Fitting a nanobody to mycoredoxin 1

Burying a greasy side chain releases water, while burying a charge without a partner costs energy. The site considered here, on mycoredoxin 1 from Actinomycetes, mixes both kinds of group across loops and helices, so a nanobody must cover one while accommodating the other.

Target sequence: MSNEQHVTIYAADWCPFCQRLRKALDRTETPYALVDVEADEQASEWVKSVNNGDRIVPTVKYSDGTTATNPAASEVRRKLEELQG

Starting nanobody: QVQLVESGGRLVQTGGSLRLSCAASGDTFRLINMGWFRQAPGKEREFVAAIDWFDGSTYYADSVAGRFTISRDNAKNTVALQMNSLKPEDTAIYYCAALLLSGNAASPLYWGQGTQVTVSS

Predicted structure:
Amino acid sequence: MSNEQHVTIYAADWCPFCQRLRKALDRTETPYALVDVEADEQASEWVKSVNNGDRIVPTVKYSDGTTATNPAASEVRRKLEELQG
Amino acid sequence: QVQLVESGGRLVQTGGSLRLSCAASGDTFRLINMGWFRQAPGKEREFVAAIDWFDGSTYYADSVAGRFTISRDNAKNTVALQMNSLKPEDTAIYYCAALLLSGNAASPLYWGQGTQVTVSS
Repeated sequence: MSNEQHVTIYAADWCPFCQRLRKALDRTETPYALVDVEADEQASEWVKSVNNGDRIVPTVKYSDGTTATNPAASEVRRKLEELQG
Repeated sequence: QVQLVESGGRLVQTGGSLRLSCAASGDTFRLINMGWFRQAPGKEREFVAAIDWFDGSTYYADSVAGRFTISRDNAKNTVALQMNSLKPEDTAIYYCAALLLSGNAASPLYWGQGTQVTVSS
């Protein structure tokens, strides 16, 4: 029953944009679940499906079904507040 | 697009050392990271090591940390993986990989054909 149910980050371990987003969210203790697209073929295909066929990371999926490609941490936090309220 | 060509894979004994090399050509202006993945028989491909093309920061999987060293030559668009203290579980096909910039995000991973490393017990 964690707040990770609202925010899921699809990422690759060595992607600098993924690292930057995660660091910013960790600094504010913003909850999220993490999915490694290199280790999960279904996740990789899903990321392609929401990015016109390209596996673009980081891609964020929210609990309401919407997505964001490489969003700012403030954008993620704002969306999370909406989803919690 | 980039093309990646690996070299250096061979049979070595446990405790031995091996150096892999990978050269990138093509759209190298967009490189943001280069690195190595490996796939052992019957297993999923796994991350090994990477280097940030801009600032030189290195990243290693826990299973290889302290034994493997990644390095780069930006002028030649090459990376090398120095593998020391090799173990039989390091046996795998090693793939060079590259991340390219697409807008302000990373996409997609480009792969080489792979080079076989076999560590005998």

Nothing here is measured in a lab: structures and outcomes alike are computed. Each design is made from and compared with the template, the best sequence so far. Changes are always in the nanobody, whose binding loops are CDR1, CDR2 and CDR3, and numbering is sequential along each chain. The starting template has no reliable modelled placement on the target.

Problem. Do A to T at position 98, S to G at 107 and L to Y at 109, all in CDR3, improve predicted binding?

Solution. No, they make it worse. Neither this design nor the template docks convincingly, so there are no dependable contacts to explain the loss.

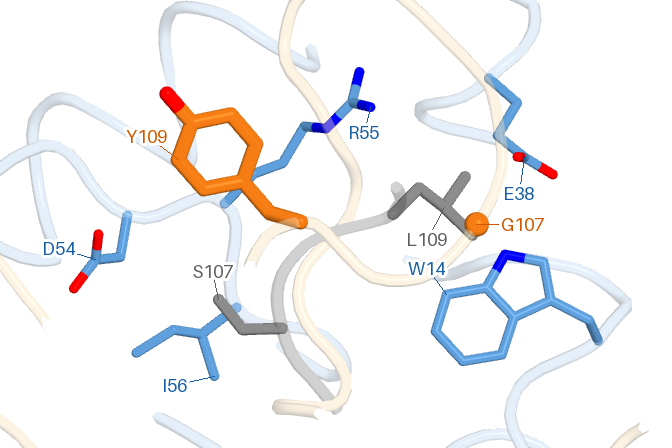
L to Y at 109 and S to G at 107 near target W14, E38 and R55, with old side chains gray, new ones orange and target residues blue. Dashes in these pictures mark polar contacts in a single prediction; the description keeps to bonds found in a majority of the models.

Problem. How is predicted binding affected by I to L at position 32 in CDR1, with L to V at 99 and A to L at 105 in CDR3?

Solution. Negatively. These changes reshape hydrophobic side chains, but the placement stays uncertain and the cause is unclear.

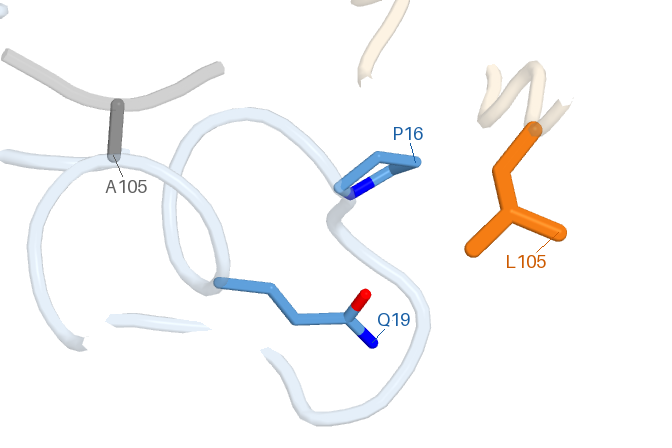
A to L at 105 near target P16 and Q19, with the old binder laid onto the new pose.

Problem. True or false: N to F at position 33 in CDR1, with L to I at 109, would cost some predicted binding.

Solution. True, binding is predicted to fall. An amide becomes an aromatic ring and a leucine becomes its isomer, but no trustworthy interface shows which matters.

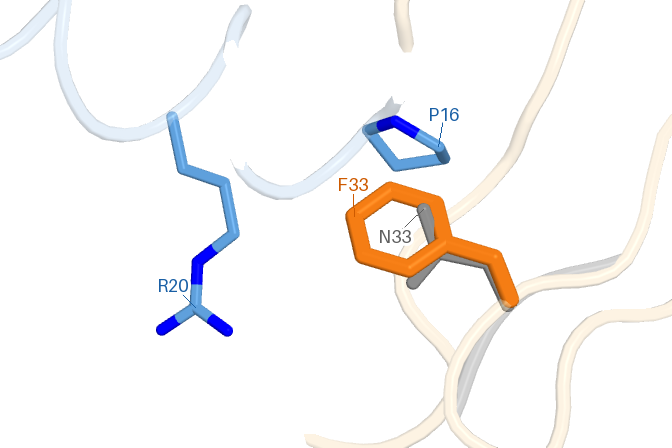
N to F at 33 near target P16 and R20, with the old binder laid onto the new pose.

Problem. Tag the prediction for Y to D at position 59, in CDR2, as better, worse or a tie.

Solution. Worse. A large ring gives way to a small acid. With docking still unresolved, contacts offer no explanation.

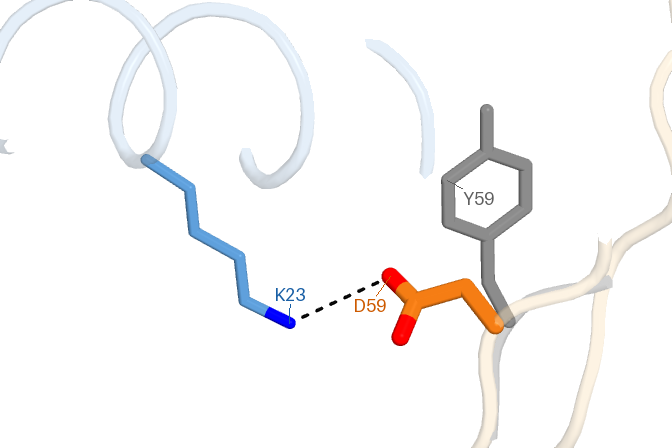
Y to D at 59 near target K23, with the old binder laid onto the new pose.

Problem. Say whether I to Y at position 32 raises predicted binding.

Solution. It doesn't; it lowers it. Tyrosine adds bulk and a hydroxyl to CDR1, yet the nanobody still finds no definite seat, leaving the reason open.

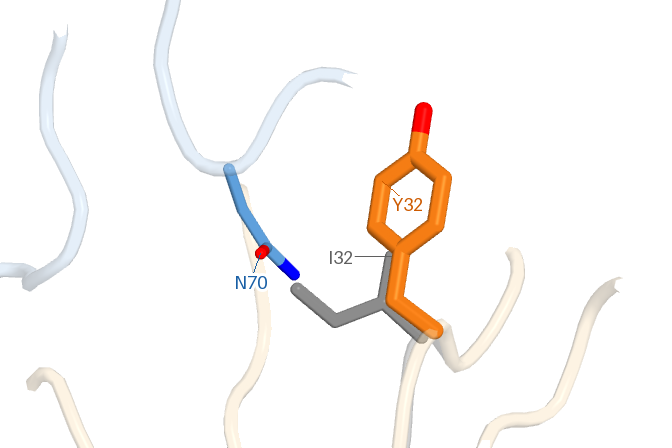
I to Y at 32 near target N70, with the old binder laid onto the new pose.

Problem. Do A to S at position 50 in CDR2, with S to A at 107 and P to A at 108 in CDR3, improve predicted binding?

Solution. Yes, greatly, and a well-defined complex appears. S50 rests against target W14. A107 lies on target F17 and forms a main-chain hydrogen bond with target V57, while A108 grazes target R55 and I56. Removing proline may free the loop to pair with the target's backbone, though no change is tested alone. This becomes the template.

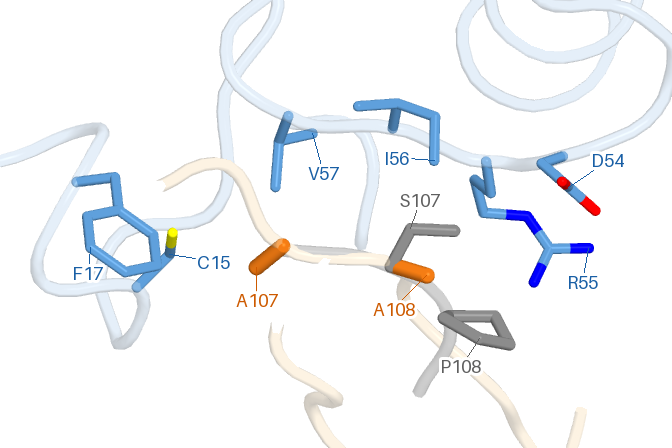
S to A at 107 and P to A at 108 beside target F17, R55, I56 and V57.

Problem. How is predicted binding affected by L to D at position 99, L to N at 101 and Y to K at 110, all in CDR3?

Solution. Very negatively; the defined docking is lost. In the template, L99 covers target W14 and C15, L101 covers target F17, and Y110 brushes target D54 and R55. Polar replacements for the leucines probably suit that nonpolar patch poorly, although the lysine may contribute.

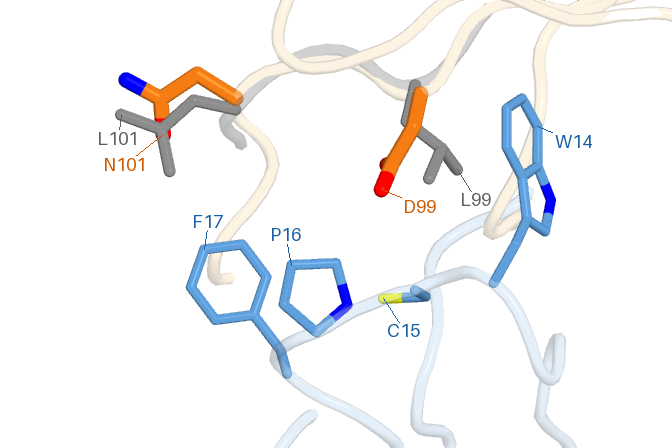
L to D at 99 and L to N at 101 near target W14, C15 and F17, with the variant laid onto the earlier pose.

Problem. True or false: A to Y at position 106 and A to W at 108, both in CDR3, would cost some predicted binding.

Solution. True. Y106 keeps alanine's contact with target N70 and reaches target I56 and T69, and W108 turns a light touch on I56 into real packing. However, binder N104 loses a backbone hydrogen bond to N70, and binder L109 comes off target R55. The rings seem to gain their contacts by displacing the rest of the loop.

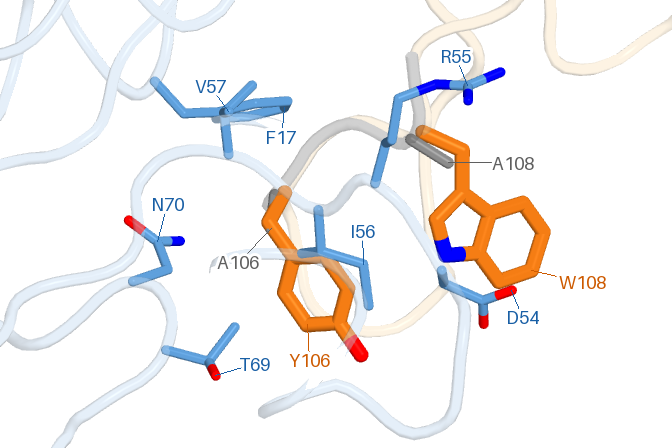
A to Y at 106 and A to W at 108 beside target R55, I56, T69 and N70.

Problem. Tag the prediction for L to M at position 99 as better, worse or a tie.

Solution. Better. Methionine covers target W14 and C15 as leucine does, and binder L109 now also meets target V57. A flexible, unbranched hydrophobic chain plausibly lets CDR3 settle more closely. M99 joins the template.

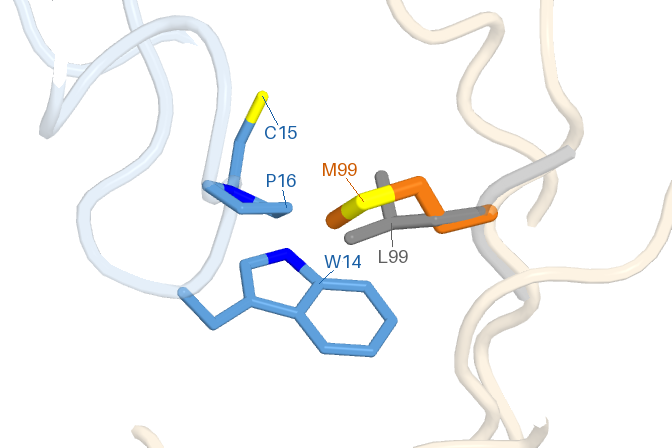
L to M at 99 beside target W14, C15 and P16.

Problem. Say whether I to A at position 32, with A to P at 107, raises predicted binding.

Solution. It doesn't; it lowers it sharply, and the placement becomes unreliable. Both original residues lie against target F17. Alanine shortens the reach from 32, while proline lacks an amide hydrogen and may disrupt the backbone pairing with target V57. Either could be responsible.

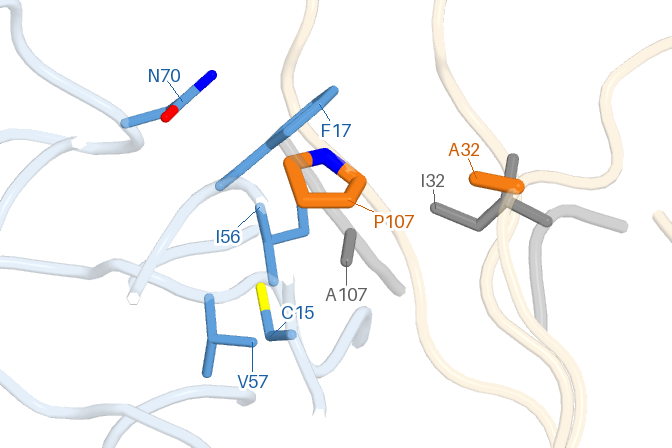
A to P at 107 and I to A at 32 near target F17 and V57.

Problem. Does M to F at position 99 improve predicted binding?

Solution. No, it makes it far worse, with no dependable docking left. Leucine and methionine both fit against target W14 and C15, so hydrophobicity alone is evidently insufficient. The broad, rigid ring is probably too large for the space.

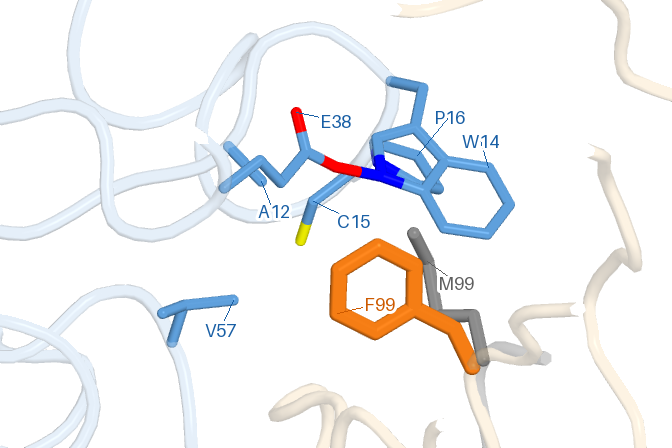
M to F at 99 near target W14, C15, P16 and V57.

Problem. How is predicted binding affected by A to E at position 108 and L to F at 109?

Solution. Very negatively. Where A108 only skims target R55 and I56, E108 puts a negative charge near target D54. F109 retains leucine's packing on target R55 and V57 and the main-chain pairing with R55, and reaches target V37 and E38, but other backbone bonding to R55 disappears. Binder A105 gains contact with target F17, while binder W111 loses its hydrogen bond to E38. Repulsion and crowding may both contribute.

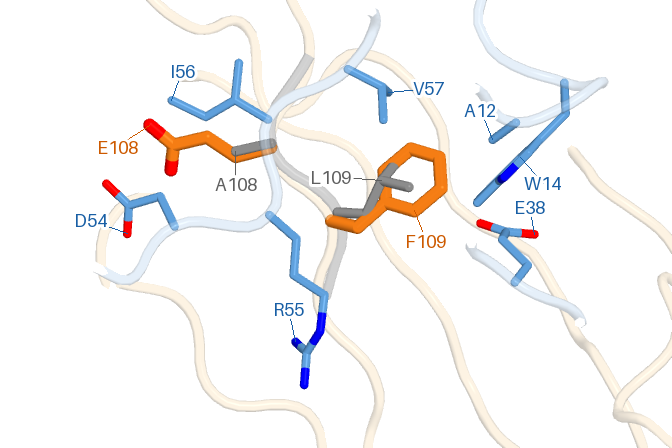
L to F at 109 and A to E at 108 among target E38, D54, R55 and V57.

Problem. True or false: S to K at position 102, A to V at 105 and A to L at 107, all in CDR3, would cost some predicted binding.

Solution. True, and the loss is large enough to leave the placement in doubt. In the template, S102 grazes target I56, A105 makes a backbone hydrogen bond to target N70, and A107 sits against target F17 and V57. Bigger side chains may hold the loop too far away for its backbone bonds, though their separate effects are unknown.

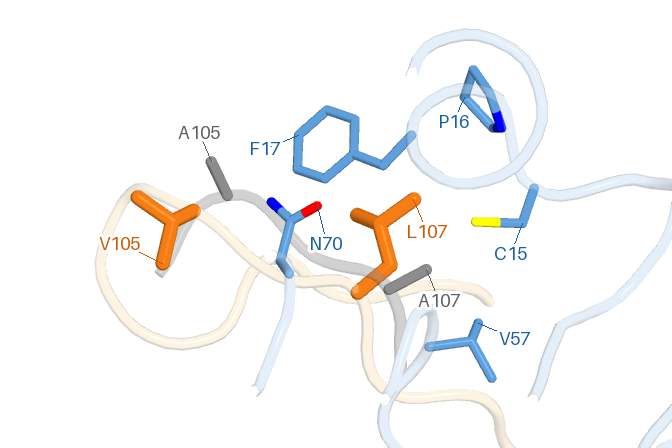
A to L at 107 and A to V at 105 near target F17, V57 and N70.

Problem. Tag the prediction for N to D at position 33 as better, worse or a tie.

Solution. Much worse, with no convincing complex. N33 lies against target W14 and hydrogen-bonds to its backbone. Aspartate has nearly the same shape but cannot donate a side-chain hydrogen bond, and it probably pays for bringing a charge against the ring.

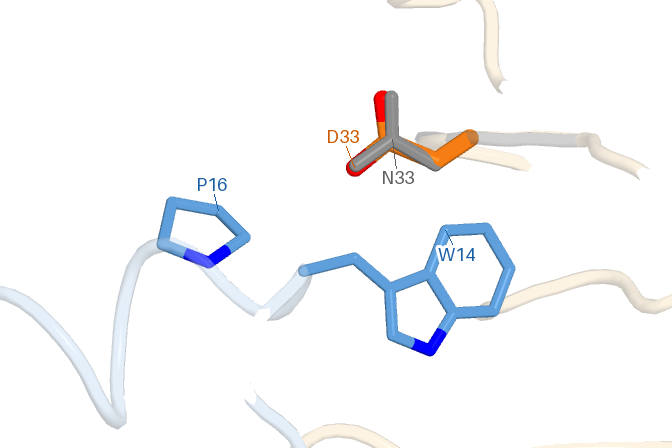
N to D at 33 near target W14 and P16, with the variant laid onto the earlier pose.

Problem. Say whether D to E at position 52 in CDR2, with S to Y at 102, raises predicted binding.

Solution. It does. Tyrosine lies against target I56, which serine hardly reaches, and binder A105 gains contact with target F17. Neither acid at 52 engages the target steadily. Covering I56 is thus the likelier explanation, although it is not isolated. Both changes enter the template.

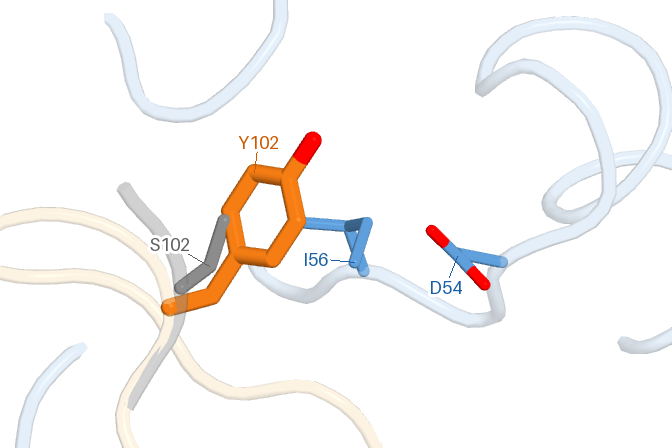
S to Y at 102 beside target D54 and I56.

Problem. Do I to D at position 32, A to T at 105 and Y to D at 110 improve predicted binding?

Solution. No, they make it far worse. Positions 32 and 105 both let go of target F17, although T105 keeps the backbone bond to target N70 and adds further hydrogen bonding there. D110 still brushes target R55 but no longer D54. Binder L109 gains contact with target W14, while the framework loses E44's contact with target A39 and W111's bond to target E38. The polar gain apparently cannot repay uncovering F17 and loosening the framework.

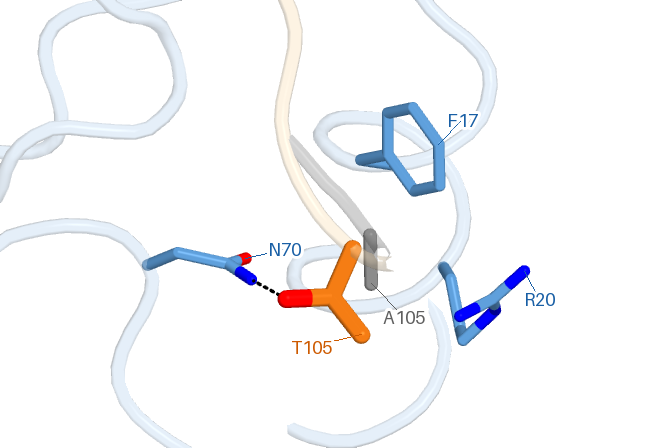
A to T at 105 near target F17, R20 and N70.

Problem. How is predicted binding affected by N to D at position 104 in CDR3?

Solution. It isn't, really, and the template stands. Neither residue holds a lasting contact with the target in this background. The swap that is so costly at 33 is tolerated here, probably because the charge can stay in water.

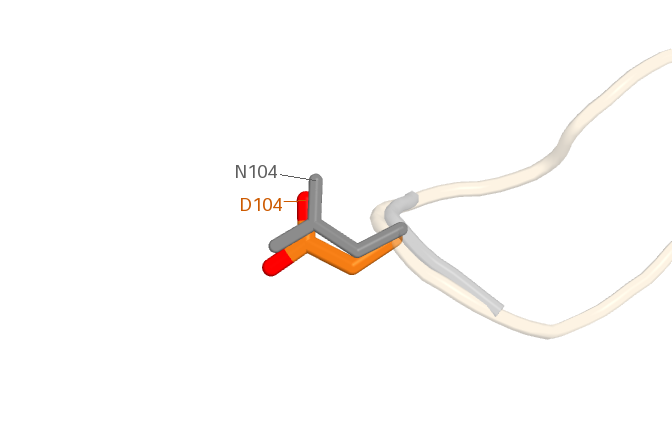
N to D at 104, with no target residue close enough to draw.

Problem. True or false: S to T at position 57 in CDR2 would cost some predicted binding.

Solution. False; predicted binding is about the same. Neither side chain makes steady contact with the target, so the added methyl has little to cover. The template keeps serine.

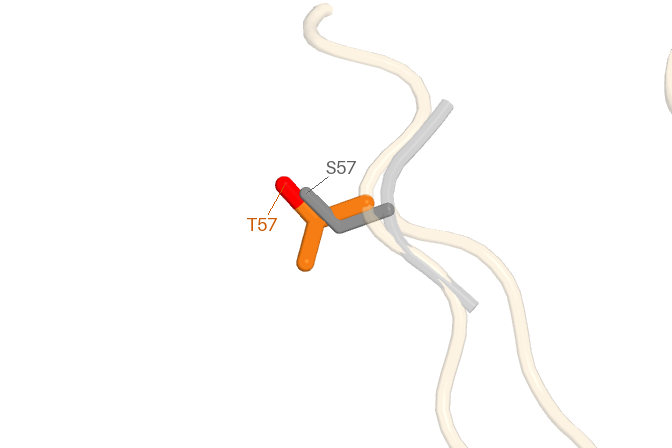
S to T at 57, with no target residue close enough to draw.

Problem. Tag the prediction for F to L at position 29, in CDR1, as better, worse or a tie.

Solution. A tie. Both residues are hydrophobic and neither has a consistent target partner, which may explain the indifference. The change is not carried forward.

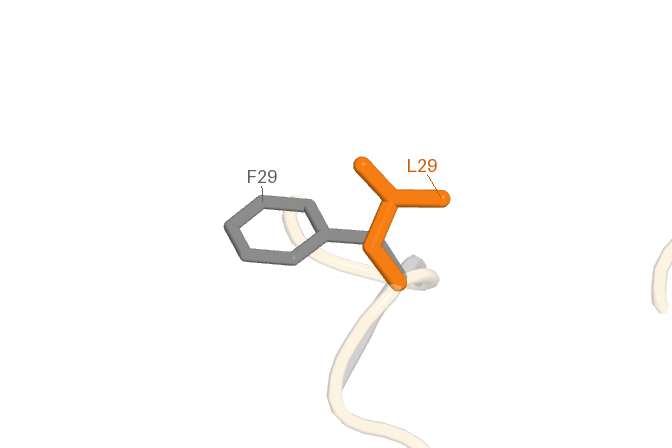
F to L at 29, with no target residue close enough to draw.

The best design overall carries S50, E52, M99, Y102, A107 and A108. It has a confidently modelled interface and is predicted to bind far better than the starting nanobody.

Final nanobody: QVQLVESGGRLVQTGGSLRLSCAASGDTFRLINMGWFRQAPGKEREFVASIEWFDGSTYYADSVAGRFTISRDNAKNTVALQMNSLKPEDTAIYYCAAMLLYGNAAAALYWGQGTQVTVSS

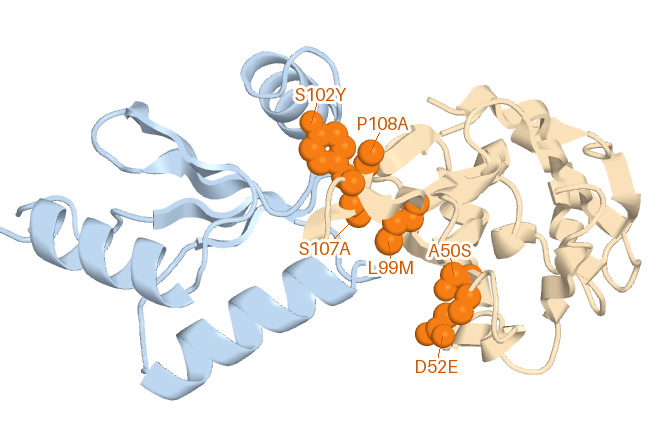
The whole final complex, with the target pale blue, the binder pale orange and side chains that differ from the start as orange spheres.

The predictions favor a binder that closely covers the target's exposed rings. Target W14 is surrounded by binder N33, F37, S50, A97 and M99. Position 33 does better with a neutral amide than an acid, and 99, which also meets target C15, prefers flexible methionine to leucine and fares badly with phenylalanine. Target F17 appears to want nonpolar partners, supplied by I32, L101, A105 and A107, and target I56 accommodates a tyrosine at 102.

The favored CDR3 is small-sided from 105 to 108 and has leucine at 109, with backbone bonds from A105 to target N70, A107 to target V57 and L109 to target R55. The framework completes the modelled interface: R45 forms a salt bridge with target E41, E44 rests on target A39, and W111 hydrogen-bonds to target E38 while lying against target S44 and R55.

The predictions argue against charges beside the target's rings, an acid near target D54, and proline or bulk in the alanine stretch, though most of that evidence comes from combined changes. The modest swaps at 29, 57 and 104, which lack steady target contacts, make little predicted difference.